Side-chain swaps in a minibinder against a Solanum TF-B3 domain-containing protein

The surface that the binder covered on its target, a TF-B3 domain-containing protein from Solanum, was built largely from β-strands and their adjoining loops. It offered aromatic and aliphatic side chains, an accessible strand edge and several acidic groups.

Target sequence: MEDEEVDENNSQVVVIDKYSSHSVSIPNKFAQQHLPPLASGKSMILEFEDFGGNKFMMEVVHSNYGDYYYLRTGWDRFQNQHKLESGDFIYFSKKNDSYLIYSCKTPKPEELDLQLPNESIERVQVLVKNLCAKDPKCLRLSKKEVEGNLDQNLILQVGEEIILPLHDPIQKKSFTVQLLHADQEEYHIRGREWEEYVAQHNLFIFDETTIFVNKVILDPTAEVQLVNISYHYEITYQTRATNQPQKKPKLLGTTAETSSAPASTAVDNSSAPASTTVDNKNS

Starting binder, 88 residues: MDDRRRLFMFFDLRAGDRRARVRVRLDVETDDDGRSRIEAEATAIDPDDDDDDDETGPSTTLFFEGPVDDRRLLALALLAAEVFFAEA

In the starting model, the binder's helix lay across target Phe89, Tyr91, Tyr102 and Cys104. Its first strand paired with the target strand carrying Glu161 and Ile163, while its fourth strand covered target Val13 and Val15. All structures here were modelled, so every effect on binding should be read as a prediction, not a measurement.

1. The first candidate combined Phe11→Glu and Arg14→Pro in the first strand with Leu79→Met in the helix, and predicted affinity decreased sharply. Phe11 had grazed target Ile229, Arg14 had rested on target Pro220, and Leu79 had sat among target Val13, Tyr91 and Cys104. Afterwards the binder could not be placed reliably. Proline may have disrupted the strand, but no single swap could be blamed. The starting design remained the running best.

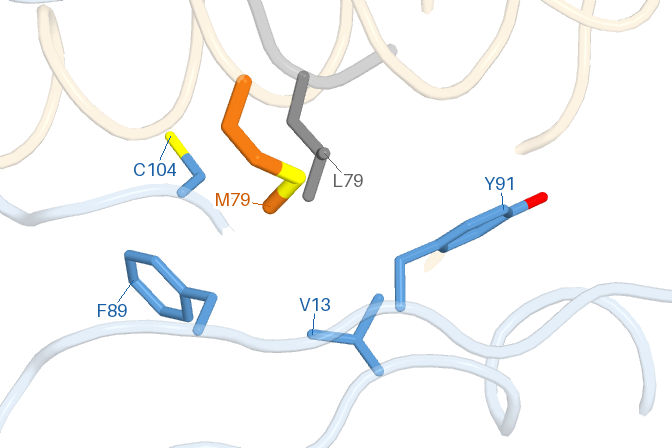
Leu79→Met beside target Val13, Phe89, Tyr91 and Cys104, with the old side chain gray, the new one orange and target residues blue. Here and below, any dashes link polar atoms that lie close in one sampled model; a bond that most other predictions lack is treated as absent in the text.

2. Leu78→Gln, in the helix, was expected to enhance affinity. Glutamine lay against target Cys104 just as leucine had, while binder Leu13 lost its contact with target Val227. A neutral polar group may suit this spot better than a purely greasy one, although the contacts did not explain the gain. This candidate became the running best.

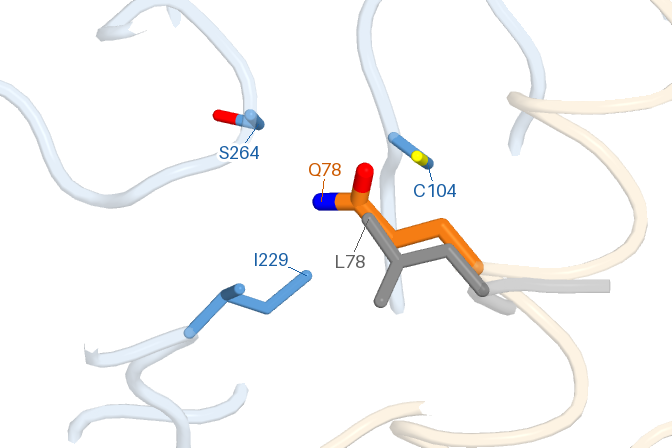
Leu78→Gln with target Cys104, Ile229 and Ser264.

3. With Phe64→Met in the fourth strand, predicted affinity was essentially unchanged. Methionine covered the same target residues as the ring, Val15 and Phe89, which suggested that a flexible hydrophobic chain could stand in for an aromatic one. Neighbouring binder residues gained backbone hydrogen bonds, but binder Leu79 lost touch with target Tyr91. The swap was not kept.

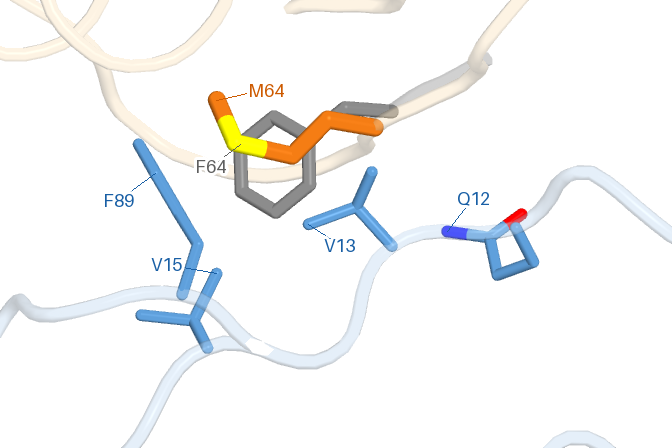
Phe64→Met with target Gln12, Val13, Val15 and Phe89.

4. The candidate carrying Leu79→Glu in the helix was expected to be a weaker binder. Glutamate still met target Tyr91 and Cys104 but no longer reached Val13, and the binder shifted on the surface. The likely cost was pulling a carboxylate out of water into a largely nonpolar patch. Leucine stayed.

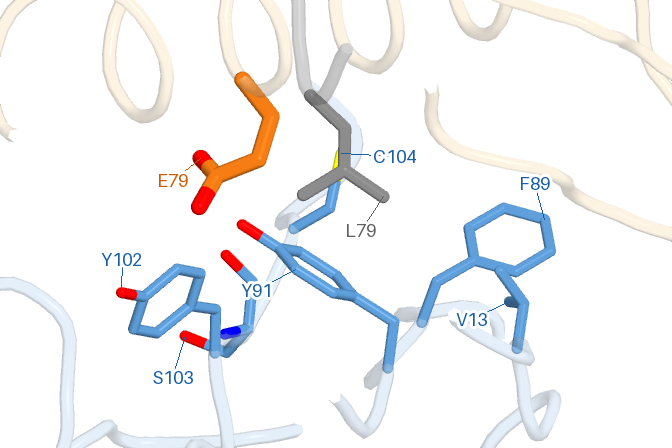
Leu79→Glu among target Val13, Phe89, Tyr91, Tyr102 and Cys104.

5. Asp51→Ser, in a binder loop, left predicted affinity about where it was. Neither residue made a lasting contact with the target, so removing the charge presumably mattered little to the interface. The running best stood.

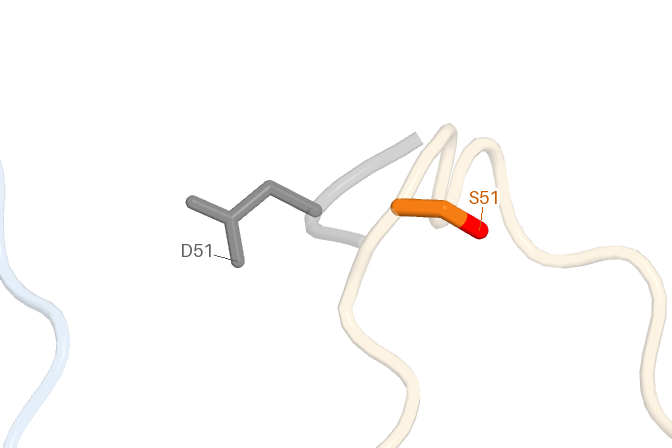
Asp51→Ser, with the old binder laid onto the new pose and no target residue near enough to draw.

6. Phe85→Leu, near the end of the helix, made no appreciable difference to predicted affinity. The ring had leaned on target Leu226, whereas leucine found no consistent partner. That contact was perhaps dispensable, or was offset by a backbone hydrogen bond gained between binder Phe8 and target Ile163. Phenylalanine was retained.

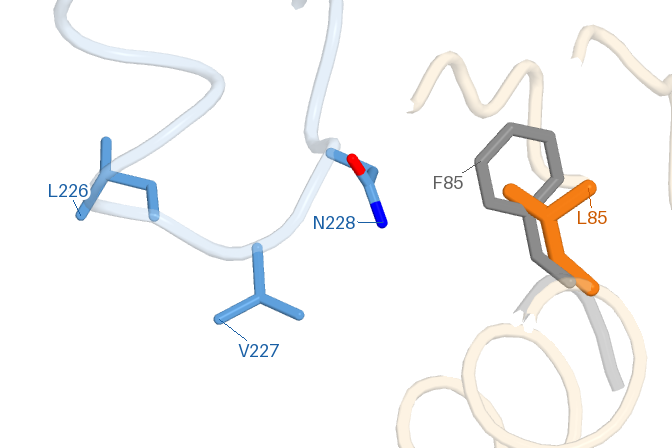
Phe85→Leu near target Leu226, Val227 and Asn228.

7. Leu7→Ala and Phe8→Arg in the first strand came with Phe63→Thr in the fourth, and predicted affinity increased. Ala7 kept leucine's contacts with target Glu161 and Ile163. Arg8 gave up the ring's contact with target Leu156 but preserved the backbone pairing with Glu161 and added a salt bridge to Glu160. Binder position 63 only skimmed the target in either form. Nearby, binder Arg6 and Phe10 gained backbone hydrogen bonds to target Glu161 and Ser230, respectively. Better charge matching along this acidic strand was a plausible cause, though no swap was tested alone. All three entered the running best.

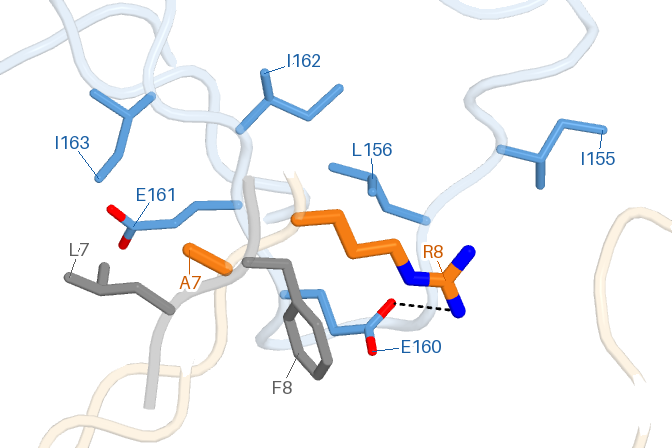
Phe8→Arg and Leu7→Ala alongside target Leu156, Glu160, Glu161 and Ile163.

8. The loop swap Asp50→Pro was expected to reduce affinity. Neither side chain engaged the target steadily. Elsewhere, binder Phe10 lost its hold on target Ser230 and Tyr231 while the binder's fourth strand gained contacts, so any effect was probably indirect, with no local explanation. The swap was dropped.

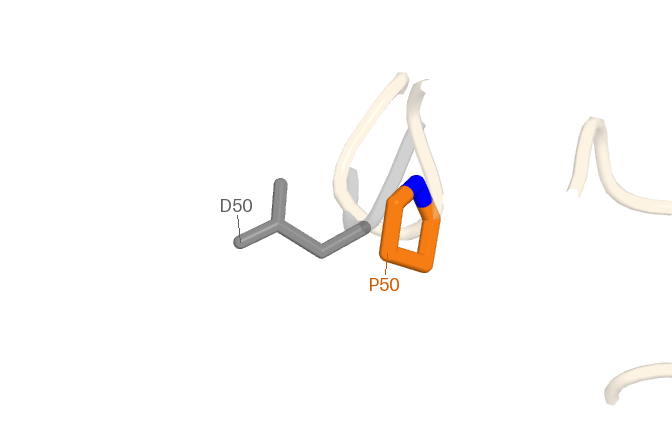
Asp50→Pro, with no target residue close enough to be shown.

9. For Asp70→Lys, at the start of the helix, predicted affinity decreased steeply. Aspartate had hydrogen-bonded to target Gln178, and with lysine no dependable binding arrangement emerged. Losing that bond may have mattered, as may placing a positive charge beside binder Arg71 and Arg72, at the end of a helix that generally prefers acidic residues. Asp70 stayed.

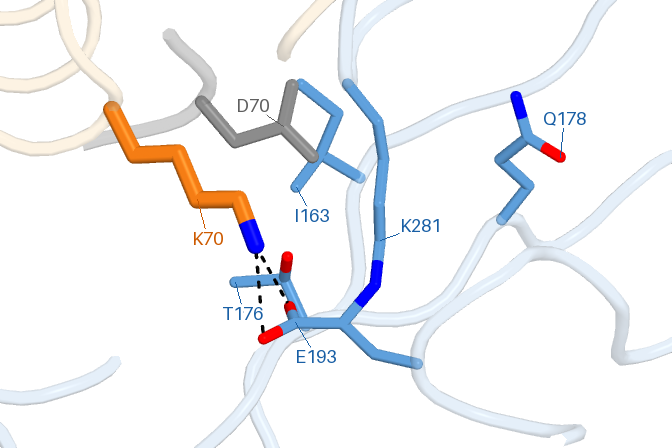
Asp70→Lys with target Ile163, Thr176, Gln178 and Glu193.

10. Gln78→Glu, in the helix, gave what was expected to be a weaker binder. Glutamine had touched target Cys104 and Val227 in the running best, but glutamate kept only Cys104, and binder Phe10 lost its backbone bonding to target Ser230. Because the two side chains are nearly the same shape, the charge was the likely problem. Glutamine was kept.

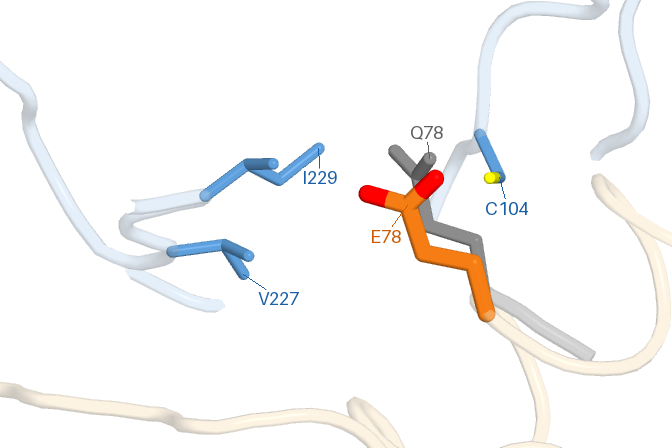
Gln78→Glu beside target Cys104, Val227 and Ile229.

11. Leu62→Gln, in the fourth strand, lowered predicted affinity. Leucine had rested against the ring of target Tyr91, whereas glutamine lay against target Val13 and Val15. Valine side chains offer an amide no hydrogen bonds, so this was probably a poor exchange for hydrophobic packing. The running best did not change.

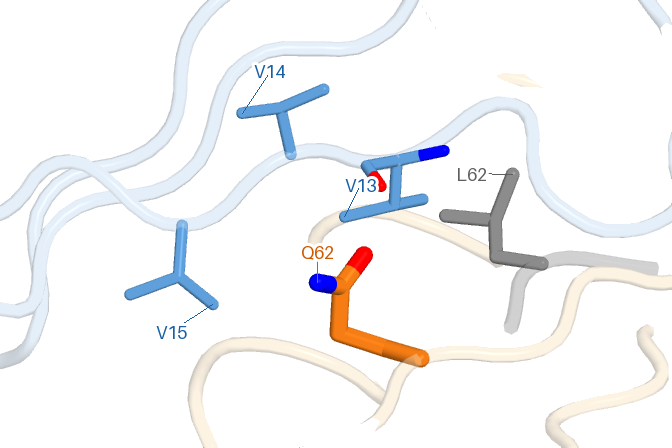
Leu62→Gln near target Val13, Val14 and Val15, with the old binder superimposed on the new pose.

12. Together, Arg5→Trp and Arg8→His in the first strand and Phe64→Gln in the fourth were expected to reduce affinity. The arginines' salt bridges to target Glu161 and Glu160 disappeared. Trp5 settled on target Ile163, His8 touched target Leu156 and Glu160 with the strands still paired, and Gln64 brought an amide against target Val15 and Phe89. Either lost charge pairing or added polarity on a greasy patch could have been responsible. None of the swaps was kept.

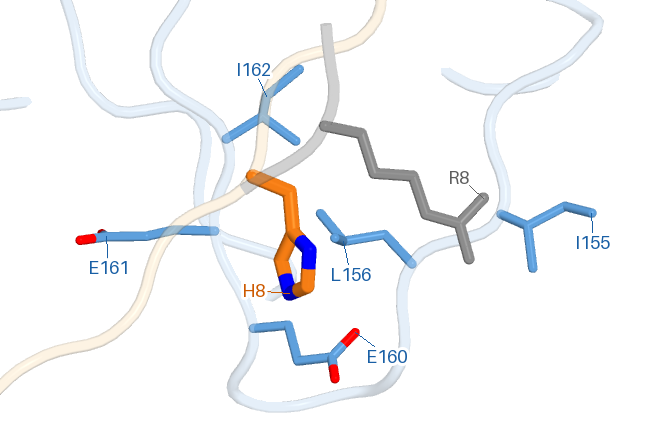
Arg8→His with target Ile155, Leu156, Glu160, Glu161 and Ile162.

13. This candidate joined Phe64→His in the fourth strand to Leu74→Met and Ala75→Arg in the helix, and was expected to be a much weaker binder. His64 stayed on target Phe89 and added Val13, while Met74 met target Pro165 in place of Pro107. Arg75 kept alanine's contact with target Phe89, reached Cys104 and hydrogen-bonded to the Thr106 backbone. Binder Arg6 and Phe10, however, lost their backbone pairing with the target. A bulky charged residue in alanine's place may have strained the fit, but its effect could not be separated from the others. All three were discarded.

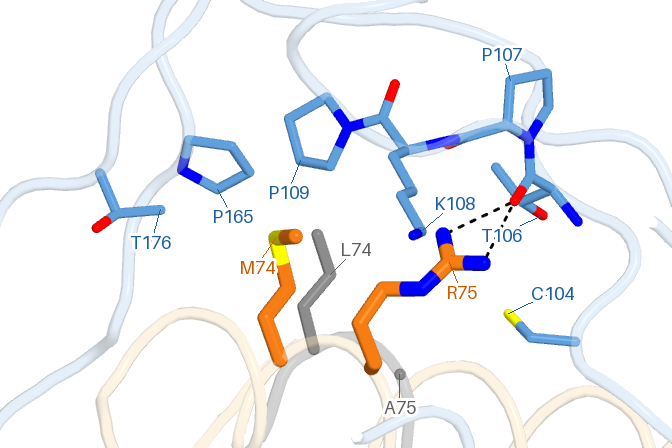
Ala75→Arg and Leu74→Met with target Cys104, Thr106, Pro107 and Pro165.

14. With Arg72→Gln, early in the helix, predicted affinity increased. Arginine had simply lain against target Phe89. Glutamine kept that contact, added target Thr106 and hydrogen-bonded to the backbone of target Gly87, so the shorter, neutral side chain seemed to fit this rim better. Binder Leu62 and Phe64 also picked up target Val13 and Val15, respectively, although binder Phe10 let go of target Ser230. The candidate became the running best.

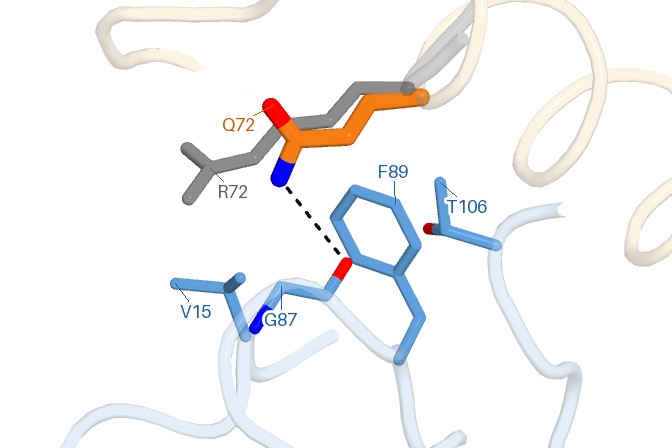
Arg72→Gln beside target Val15, Gly87, Phe89 and Thr106.

15. Asp50→Pro was tried again on the new running best, and predicted affinity hardly moved. Proline brushed target Asn153, where aspartate had had no regular partner. The Phe10 bonding to target Ser230 that was lost in candidate 8 was already absent from this binder, which might explain the different result. The swap was not adopted.

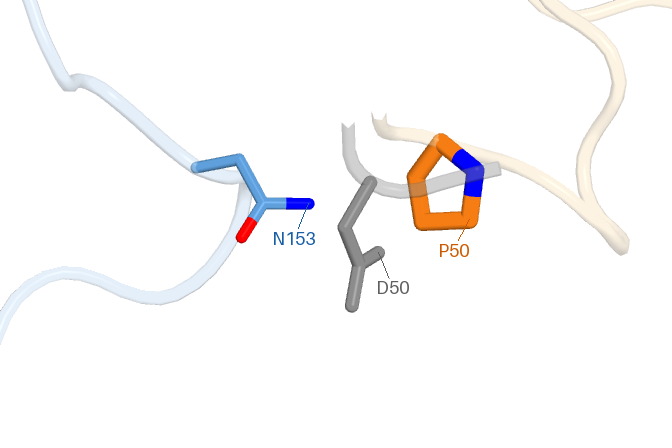
Asp50→Pro near target Asn153.

16. Met9→Gln and Ala15→Leu in the first strand, with Glu39→Arg in the third, left predicted affinity much the same. Gln9 preserved methionine's contact with target Ile163 and added a hydrogen bond to its backbone, perhaps just repaying the cost of taking an amide out of water. Leu15 came lightly against target Phe51 and Leu226, which alanine had not, and binder position 39 stayed clear of the target. The running best stood.

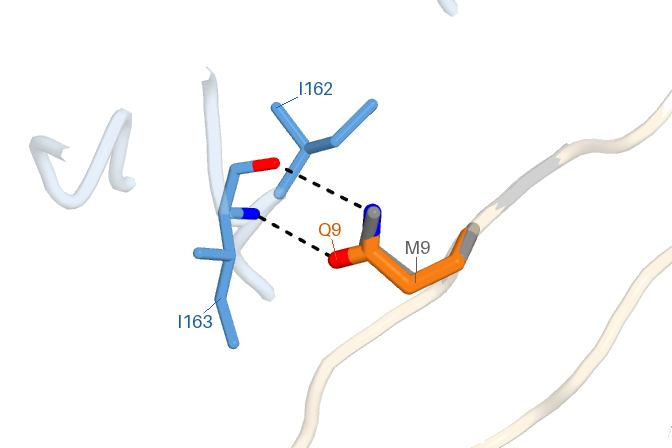
Met9→Gln with target Ile162 and Ile163.

17. Met9→Ile in the first strand, with Asp70→Ile and Ala86→Lys in the helix, was expected to reduce affinity greatly. Ile9 touched target Pro165 as well as Ile163, and Ile70 lay against target Pro165 and Thr176, where aspartate had made only glancing contacts. Ala86 had fitted against target Phe51 and Tyr102; lysine hydrogen-bonded to the Phe51 backbone but lost Tyr102. The binder shifted, and its Arg6 lost backbone pairing with target Glu161. Crowding at position 86 or removal of Asp70 could have contributed, though neither was isolated here. The swaps were rejected.

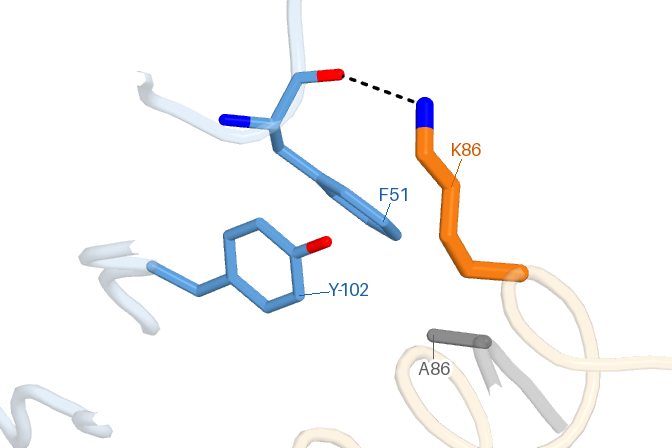
Ala86→Lys beside target Phe51 and Tyr102.

The best design overall was candidate 14, which carried Leu7→Ala, Phe8→Arg, Phe63→Thr, Arg72→Gln and Leu78→Gln. Its interface was modelled with confidence, and it was expected to be a far stronger binder than the starting design.

Final sequence: MDDRRRARMFFDLRAGDRRARVRVRLDVETDDDGRSRIEAEATAIDPDDDDDDDETGPSTTLTFEGPVDDRQLLALAQLAAEVFFAEA

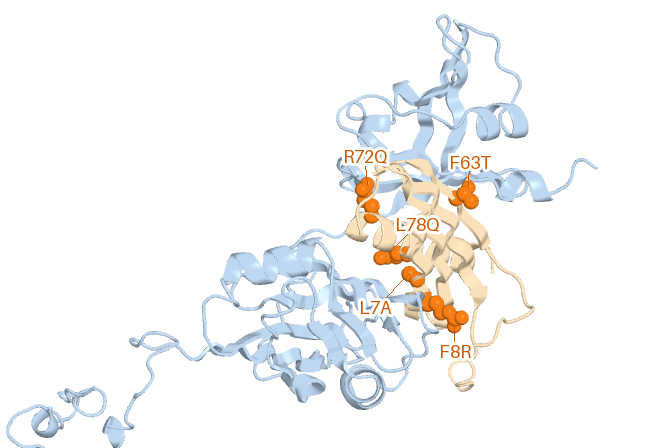
The whole final complex, with the target pale blue, the binder pale orange and side chains that differ from the start as orange spheres.

Along the target's acidic strand, the predictions favoured backbone pairing supported by positive side chains, with binder Arg5 facing target Glu161 and binder Arg8 facing target Glu160. Binder Arg71 made a further salt bridge to target Glu193. Over target Val13, Val15, Phe89 and Tyr91, they favoured hydrophobic binder residues: leucine at 62 and 79, and phenylalanine or methionine at 64. Binder Leu73, Leu74, Leu76 and Val83 completed the nonpolar face, though none was tested alone. Neutral glutamine was preferred at binder position 72, where it could reach the target backbone, and at 78, beside target Cys104.

The predictions argued against glutamate at binder positions 78 and 79, glutamine at 62 and lysine in place of Asp70. More tentatively, since these swaps came only in combinations, they also disfavoured proline in the first strand, polar residues at 64, and long charged side chains in place of the alanines at 75 and 86.